Scientist: The target is a bacterial HicB-like antitoxin domain-containing protein, with this sequence: MGWVDLKYPYKIETLSEEEGGGFLITYPDLPGCISDGDTIEEAIAMGEDARRAWIETRLEQGLEVPMPFSGANYSR

The starting design is a 76-residue minibinder: RKRRRFFLAVRRFYKGTDDPVIVRAIIKYLLRRFPDPEMNERLSDILERLRASSPEEAPEIIREFLDLIDELIERQ

The two are predicted to dock like this:
């Protein structure tokens, strides 16, 4: 039950003007967990919301939640 | 504005996916993030059909999700 309190590493990238600008946040350990913001601070805050929803969805389905740093080798 | 940017990100990260679990997760996040009754009715329909789908049925439903994302990008 403490999964939402764990610190998951994230990546921040800038989005091009064509992509709408701002910042994208992704979580290497949580495939498909993404969000965005107009600033890095906003992207991080929105990313926390996305992370909680991602984890909640897995728990609702009785699935395992990946541990932090488990996805470092998946980026290949 | 922010909606289109995020829909572009969803398309980028979910194009070509065959994983119904992460598609269900991102749909649930979209439902929480954007209070849009018409969009959310369509997303909820896809979510319920995906939840009830067999492995053979899921790819078509995932394609319907991605088509909706494309439609939303074009409409803004």
């Amino acid at each position: 039950m403490g999964w939402v309190d764990l610190k998951y590493p994230y990546k921040i990238e800038t989005l091009s003007e064509e992509e709408g600008g701002g910042f994208l946040i992704t979580y290497p350990d949580l495939p498909g967990c993404i969000s965005d913001g107009d600033t890095i601070e906003e992207a991080i805050a929105m990313g926390e919301d996305a992370r909680r929803a991602w984890i909640e969805t897995r728990l609702e389905q009785g699935l395992e939640v990946p541990m932090p740093f488990s996805g470092a080798n998946y980026s290949r | 504005r922010k909606r289109r940017r995020f829909f572009l990100a969803v398309r980028r990260f979910y194009k070509g996916t065959d994983d119904p679990v992460i598609v269900r997760a991102i749909i649930k996040y979209l439902l929480r993030r954007f209070p849009d009754p018409e969009m959310n009715e369509r997303l909820s329909d896809i979510l319920e059909r995906l939840r009830a789908s067999s492995p053979e049925e899921a790819p078509e439903i995932i394609r319907e999700f991605l088509d909706l994302i494309d439609e939303l990008i074009e409409r803004q």

Where does it sit?

Colleague: Its first helix lies against the target's strands, around L24, T26 and I34 to D36. Its second follows the target's helical surface from M46 to Q61. Binder arginines and lysines meet acidic residues in both regions. The structures, and every gain, loss or lack of change, are computed estimates rather than measurements.

Scientist: What does the first step, L8F/V21Q, do?

Colleague: Binder L8 touches target E19, and V21 rests against target R58 and L63. The modelled interface deteriorates sharply. F8 still reaches E19, but Q21 only grazes its neighbours, and binder Y14 loses its hydrogen bond to the target's G32 backbone. Polar glutamine may suit that patch poorly, though neither substitution is tested alone.

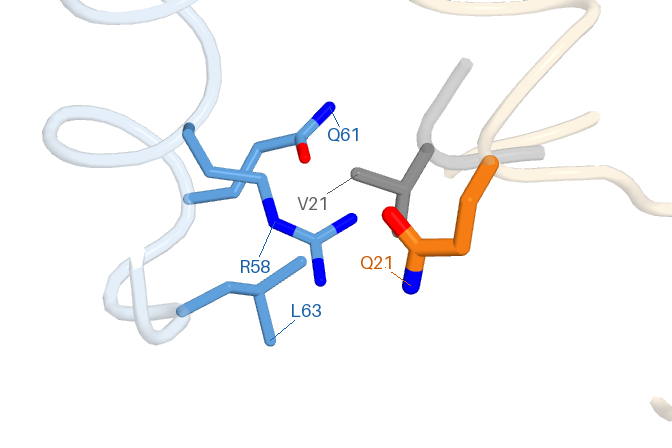
V21Q near target R58, Q61 and L63, with the old side chain gray, the new one orange and target residues blue. Dashes in these pictures mark polar contacts in a single prediction; the description keeps to bonds found in a majority of the models.

Scientist: And F6R/R24A?

Colleague: Binder F6 covers target I34, S35 and D36, while R24 hydrogen-bonds to target Q61. The pair is expected to reduce affinity greatly. The binder shifts, R6 pairing with D36 and bonding to the backbone of target E19 and G21, and A24 makes no lasting contact. Lost nonpolar cover over the strand is a plausible cost.

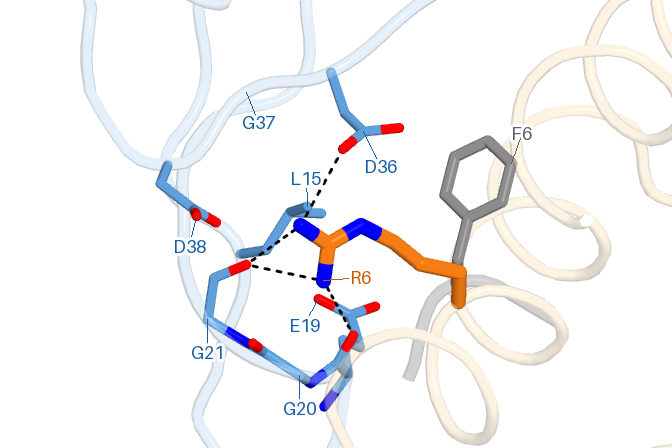
F6R near target L15, E19, G21 and D36, with the old binder laid onto the new pose.

Scientist: What about R12K/F13Q, in the first helix?

Colleague: R12 forms salt bridges with target E13 and E19, and F13 sits on target L24, T26 and I34. This variant underperforms in silico. K12 keeps only E19, and Q13 only I34. That largely hydrophobic strand surface probably prefers a ring to an amide.

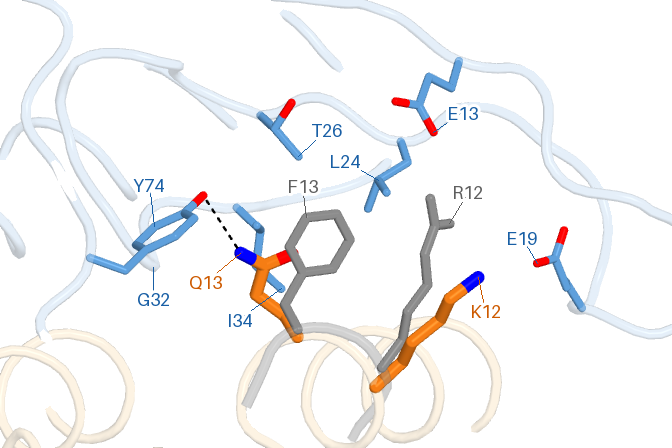
R12K/F13Q with target E13, E19, L24, T26 and I34.

Scientist: How does F6P/V10A fare?

Colleague: F6 lies along the target's I34 to D36 stretch, and V10 just brushes I34. Predicted affinity falls steeply. P6 has no stable partner and the binder shifts. Proline removes the ring and lacks a backbone NH, so it may disturb both packing and helix.

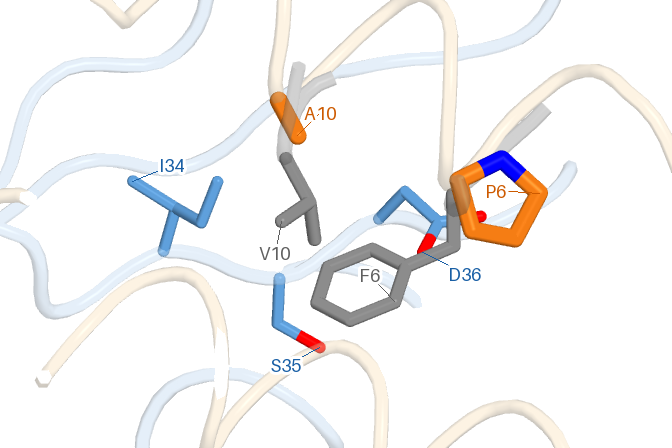
F6P/V10A beside target I34, S35 and D36.

Scientist: What comes of V10G/F13V/R32K?

Colleague: V10 borders target I34, F13 covers the neighbouring strand patch, and R32 pairs with target E56. The modelled interface deteriorates. The binder docks differently, with G10 and V13 disengaged and K32 now beside target E13, L15 and E19. Shrinking the first helix's hydrophobic face may remove what holds the orientation.

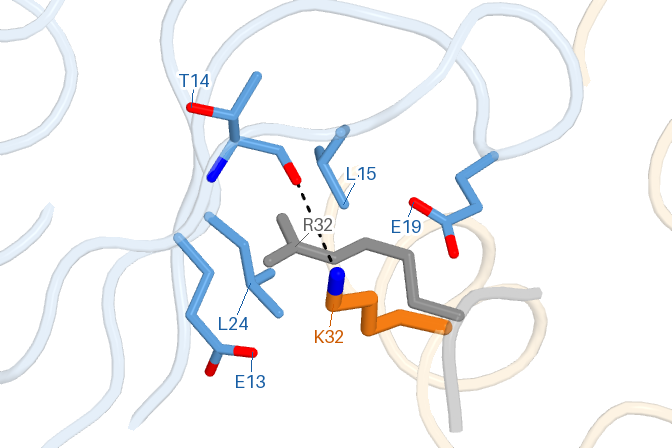
R32K near target E13, T14, L15 and E19, with the old binder laid onto the new pose.

Scientist: And F6M/R12E?

Colleague: These replace the ring over target I34 to D36 and the arginine bridging target E13 and E19. Predicted affinity is essentially unchanged, so the start remains the incumbent. M6 keeps the ring's partners, while E12 loses both bridges. This suggests that position 6 needs nonpolar bulk more than aromaticity, and that R12 is dispensable.

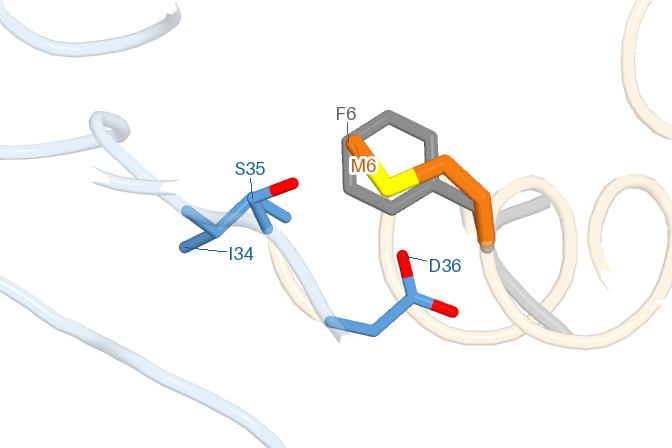
F6M against target I34, S35 and D36.

Scientist: What happens with R5L/R33P?

Colleague: R5 bridges target D36 and D38 and lies against L15 and G20; R33 bridges D36 and touches target M46. The variant underperforms badly in silico. It cannot be placed reliably, so there are no new contacts to interpret. Lost charge pairing or a proline in the second helix could be responsible.

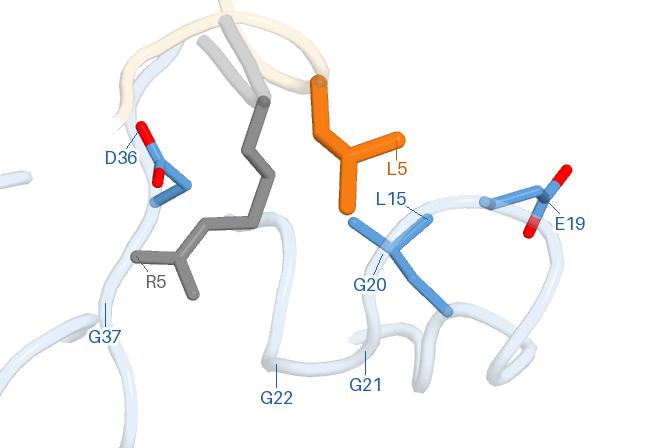
R5L with target L15, G20, D36 and G37.

Scientist: How about V10F/R12N/I26L?

Colleague: V10 and I26 skim target I34, I26 also skims G32, and R12 pairs with target E13 and E19. Together the substitutions are expected to reduce affinity substantially. The new side chains make only glancing contact, and binder Y14 loses G32. Since position 12 tolerates glutamate, I suspect altered packing at 10 or 26.

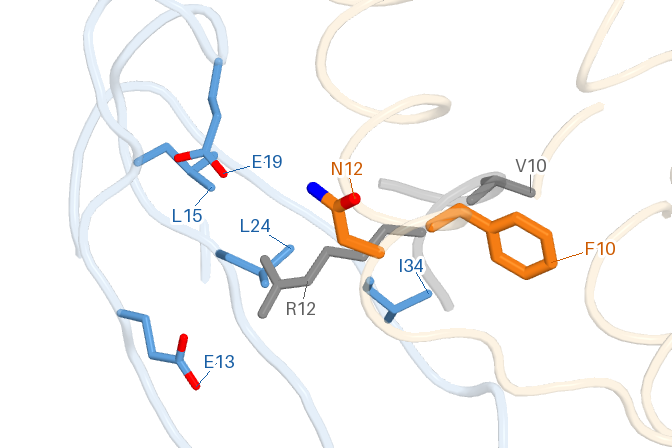
V10F/R12N near target E13, E19 and I34.

Scientist: What does R24Y/Y29E do in the second helix?

Colleague: R24 bonds to target Q61; Y29 bonds to target S35 and rests against D49 and A50. Here the modelled interface deteriorates. Y24 touches Q61 without the hydrogen bond, and E29 retains only A50. A carboxylate near acidic D49 is probably unfavourable.

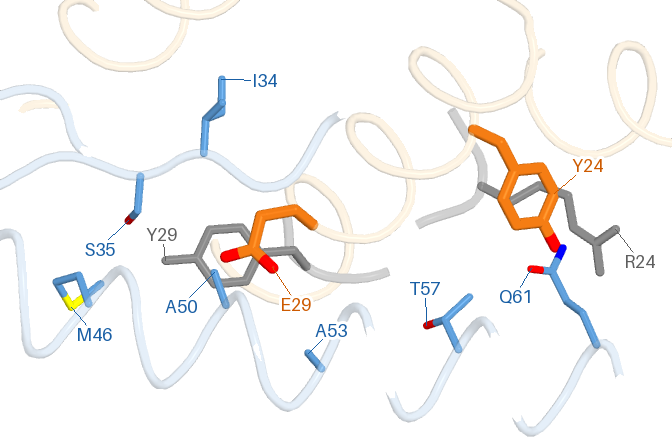
R24Y/Y29E with target S35, A50 and Q61.

Scientist: And K2R/L8I?

Colleague: K2, in the opening loop, bridges target D38 and E42, and L8 touches target E19. The pair underperforms in silico. R2 merely grazes target D36, and I8 leaves E19. Even with charge and hydrophobicity conserved, side-chain shape seems to matter.

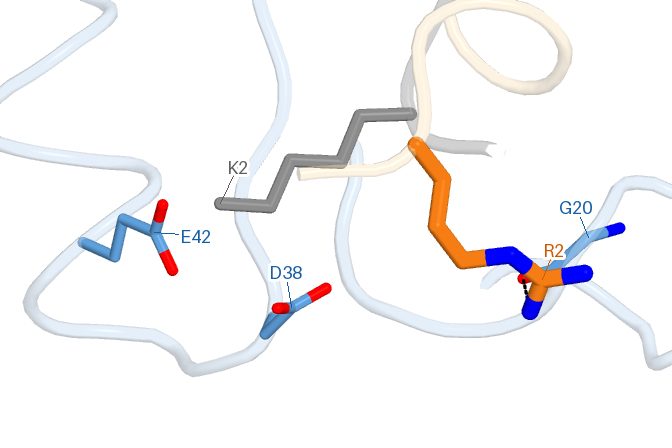
K2R near target G20, D38 and E42.

Scientist: What about Y29H/R51K?

Colleague: Y29 sits among target S35, D49 and A50, while R51, in the third helix, has no regular partner. This step is expected to enhance affinity, and the variant becomes the incumbent. H29 keeps the packing and the S35 hydrogen bond, and adds one to D49. Its compact ring can donate and accept hydrogen bonds, making it a likelier cause than K51, which stays off the target.

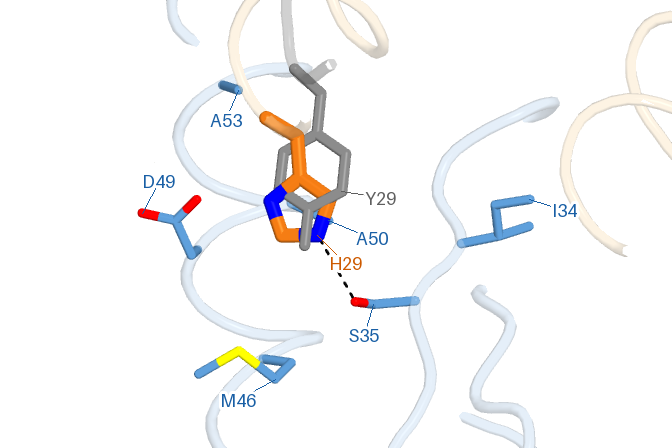
Y29H among target S35, D49 and A50.

Scientist: On that background, what does R24M/L47R do?

Colleague: R24 now touches target T57, bridges E60 and bonds to Q61; L47, in the third helix, makes no sustained contact. The modelled interface improves, and both substitutions carry forward. M24 lies against Q61, while R47 bonds to T57 and bridges E60. Binder K28 also gains a bridge to target E56. Apparently the third helix takes over the polar role, leaving position 24 to pack.

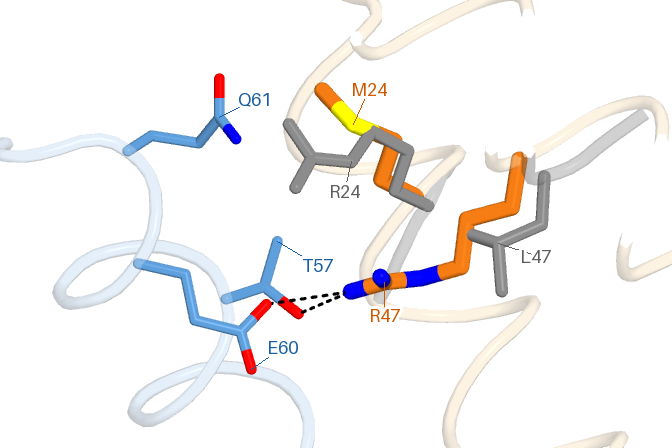
R24M/L47R with target T57, E60 and Q61.

Scientist: How does A25M/K28P/R33M compare?

Colleague: A25 nestles against target W54 and T57, K28 bridges target E56 and E60, and R33 engages target S35, D36 and M46. It underperforms the incumbent by a wide margin in silico. M25 additionally reaches target R58, P28 loses the bridges, and M33 keeps only M46. A mid-helix proline is my main suspect, though crowding at 25 could contribute.

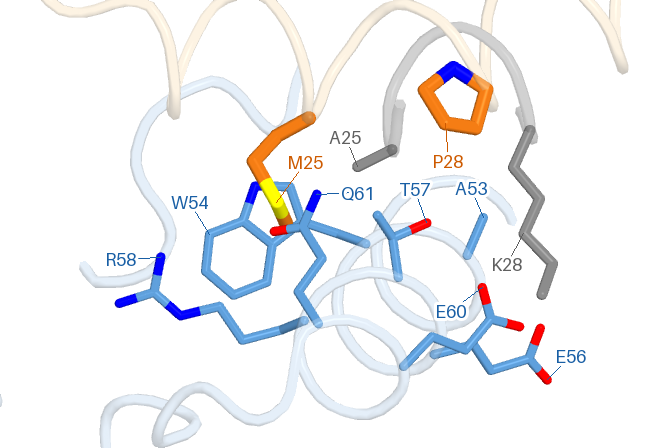
A25M/K28P near target W54, E56, T57, R58 and E60.

Scientist: And F13L/K51F?

Colleague: F13 covers target L24, T26 and I34, and K51 lightly brushes target Q61. A large loss of affinity is predicted. F51 settles against Q61, but L13 leaves the strand patch for target G32, which binder Y14 loses. Every replacement of F13 tried accompanies a decline, suggesting that its broad ring matters, although none is isolated.

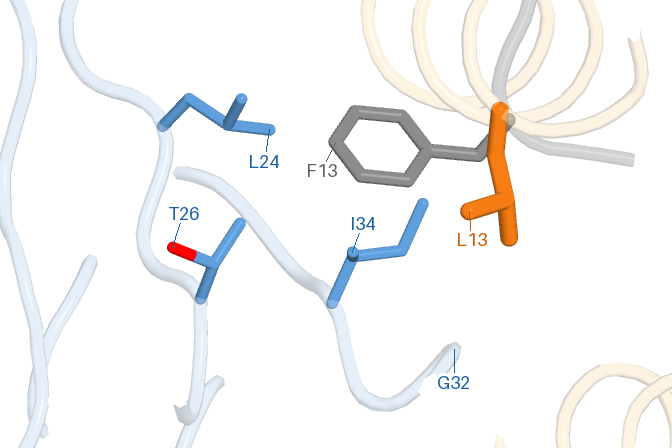
F13L with target L24, T26, G32 and I34.

Scientist: What of S53A/P59R?

Colleague: Neither S53, in a binder loop, nor P59, in the fourth helix, engages the target. The modelled interface holds level, and the incumbent stays. The new residues are equally uninvolved, which probably explains it.

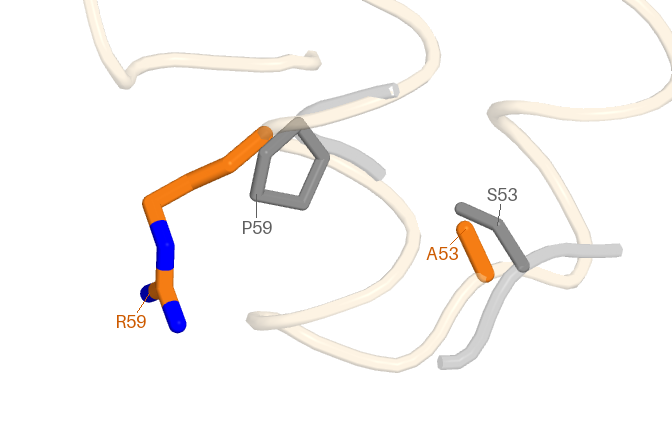
S53A/P59R, with no target residue close enough to be drawn.

Scientist: And A9I/I22L/A25T?

Colleague: A9 only skims target L24 and I34, I22 grazes target P31 and W54, and A25 meets W54 and T57. The variant roughly matches the incumbent in silico and is not kept. I9 gains packing against target L24 and D36, L22 remains peripheral, and T25 keeps alanine's partners. The contacts don't explain why the extra packing brings no gain.

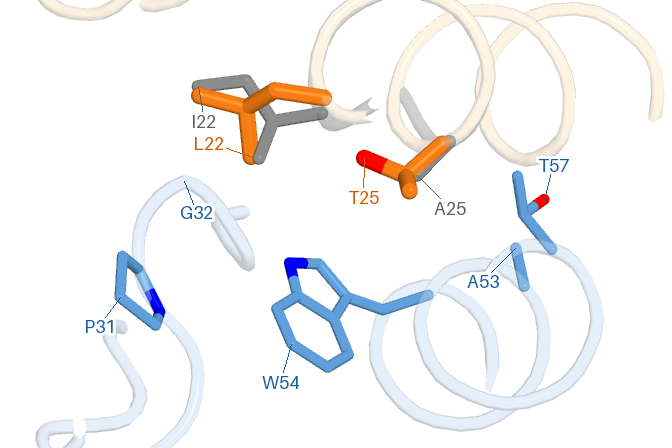
I22L/A25T near target P31, G32, W54 and T57.

Scientist: What does R3K/A9L/R33I do?

Colleague: R3 has no consistent partner, A9 hardly reaches target L24 and I34, and R33 bonds to target S35 and D36 and touches M46. This variant outperforms the incumbent in silico and replaces it. L9 fits against target L15, L24 and D36, K3 stays free, and I33 only grazes target M46 and D49. Leucine filling the space beside the strands may outweigh the lost polar bonds, but the three effects cannot be separated.

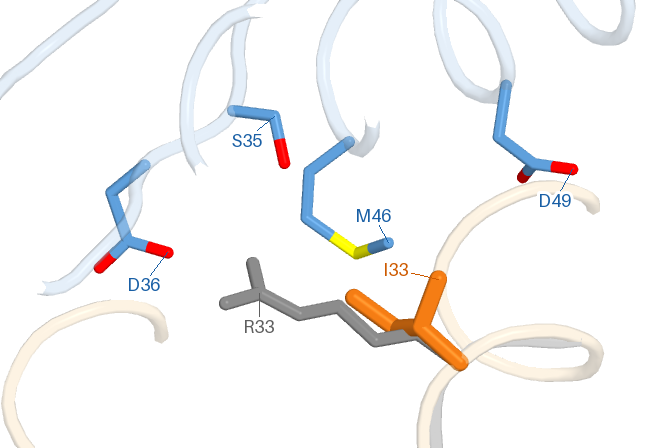
R33I near target S35, D36, M46 and D49.

Scientist: Which design is best overall?

Colleague: That one, carrying R3K/A9L/R24M/Y29H/R33I/L47R/R51K. It far outperforms the start in silico, with a confidently predicted interface. Its sequence is: RKKRRFFLLVRRFYKGTDDPVIVMAIIKHLLRIFPDPEMNERLSDIRERLKASSPEEAPEIIREFLDLIDELIERQ

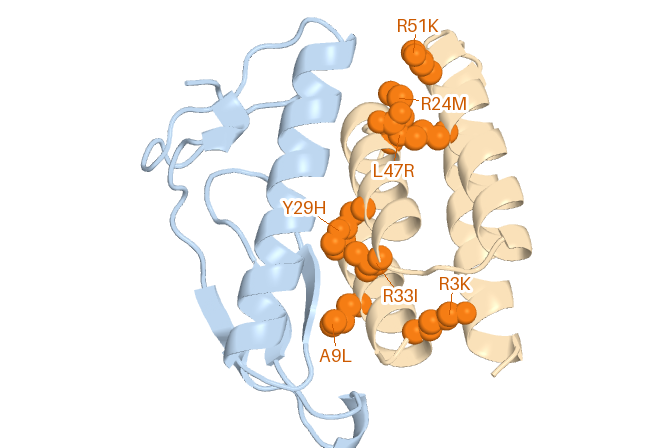
The final complex, with the target pale blue, the binder pale orange and side chains that differ from the start as orange spheres.

Scientist: So what does this target want from a binder?

Colleague: The predictions favour a hydrophobic first helix against the target's strands: phenylalanine at 13, leucine at 9, and phenylalanine or methionine at 6, with Y14 bonding to the backbone of target G32. In the second helix they favour valine at 21, methionine at 24, a small residue at 25, and histidine at 29 linking target S35 and D49. Positive charges surround this packing, with binder R5 at target D36 and D38, and binder K28, R32 and R47 along target D49, E56 and E60. The arginines at 12 and 33 appear replaceable.

Because the substitutions come in groups, these preferences are inferences. The predictions argue against prolines in the contacting helices, smaller residues at 13, polar replacements at 6 or 21, and an acid at 29.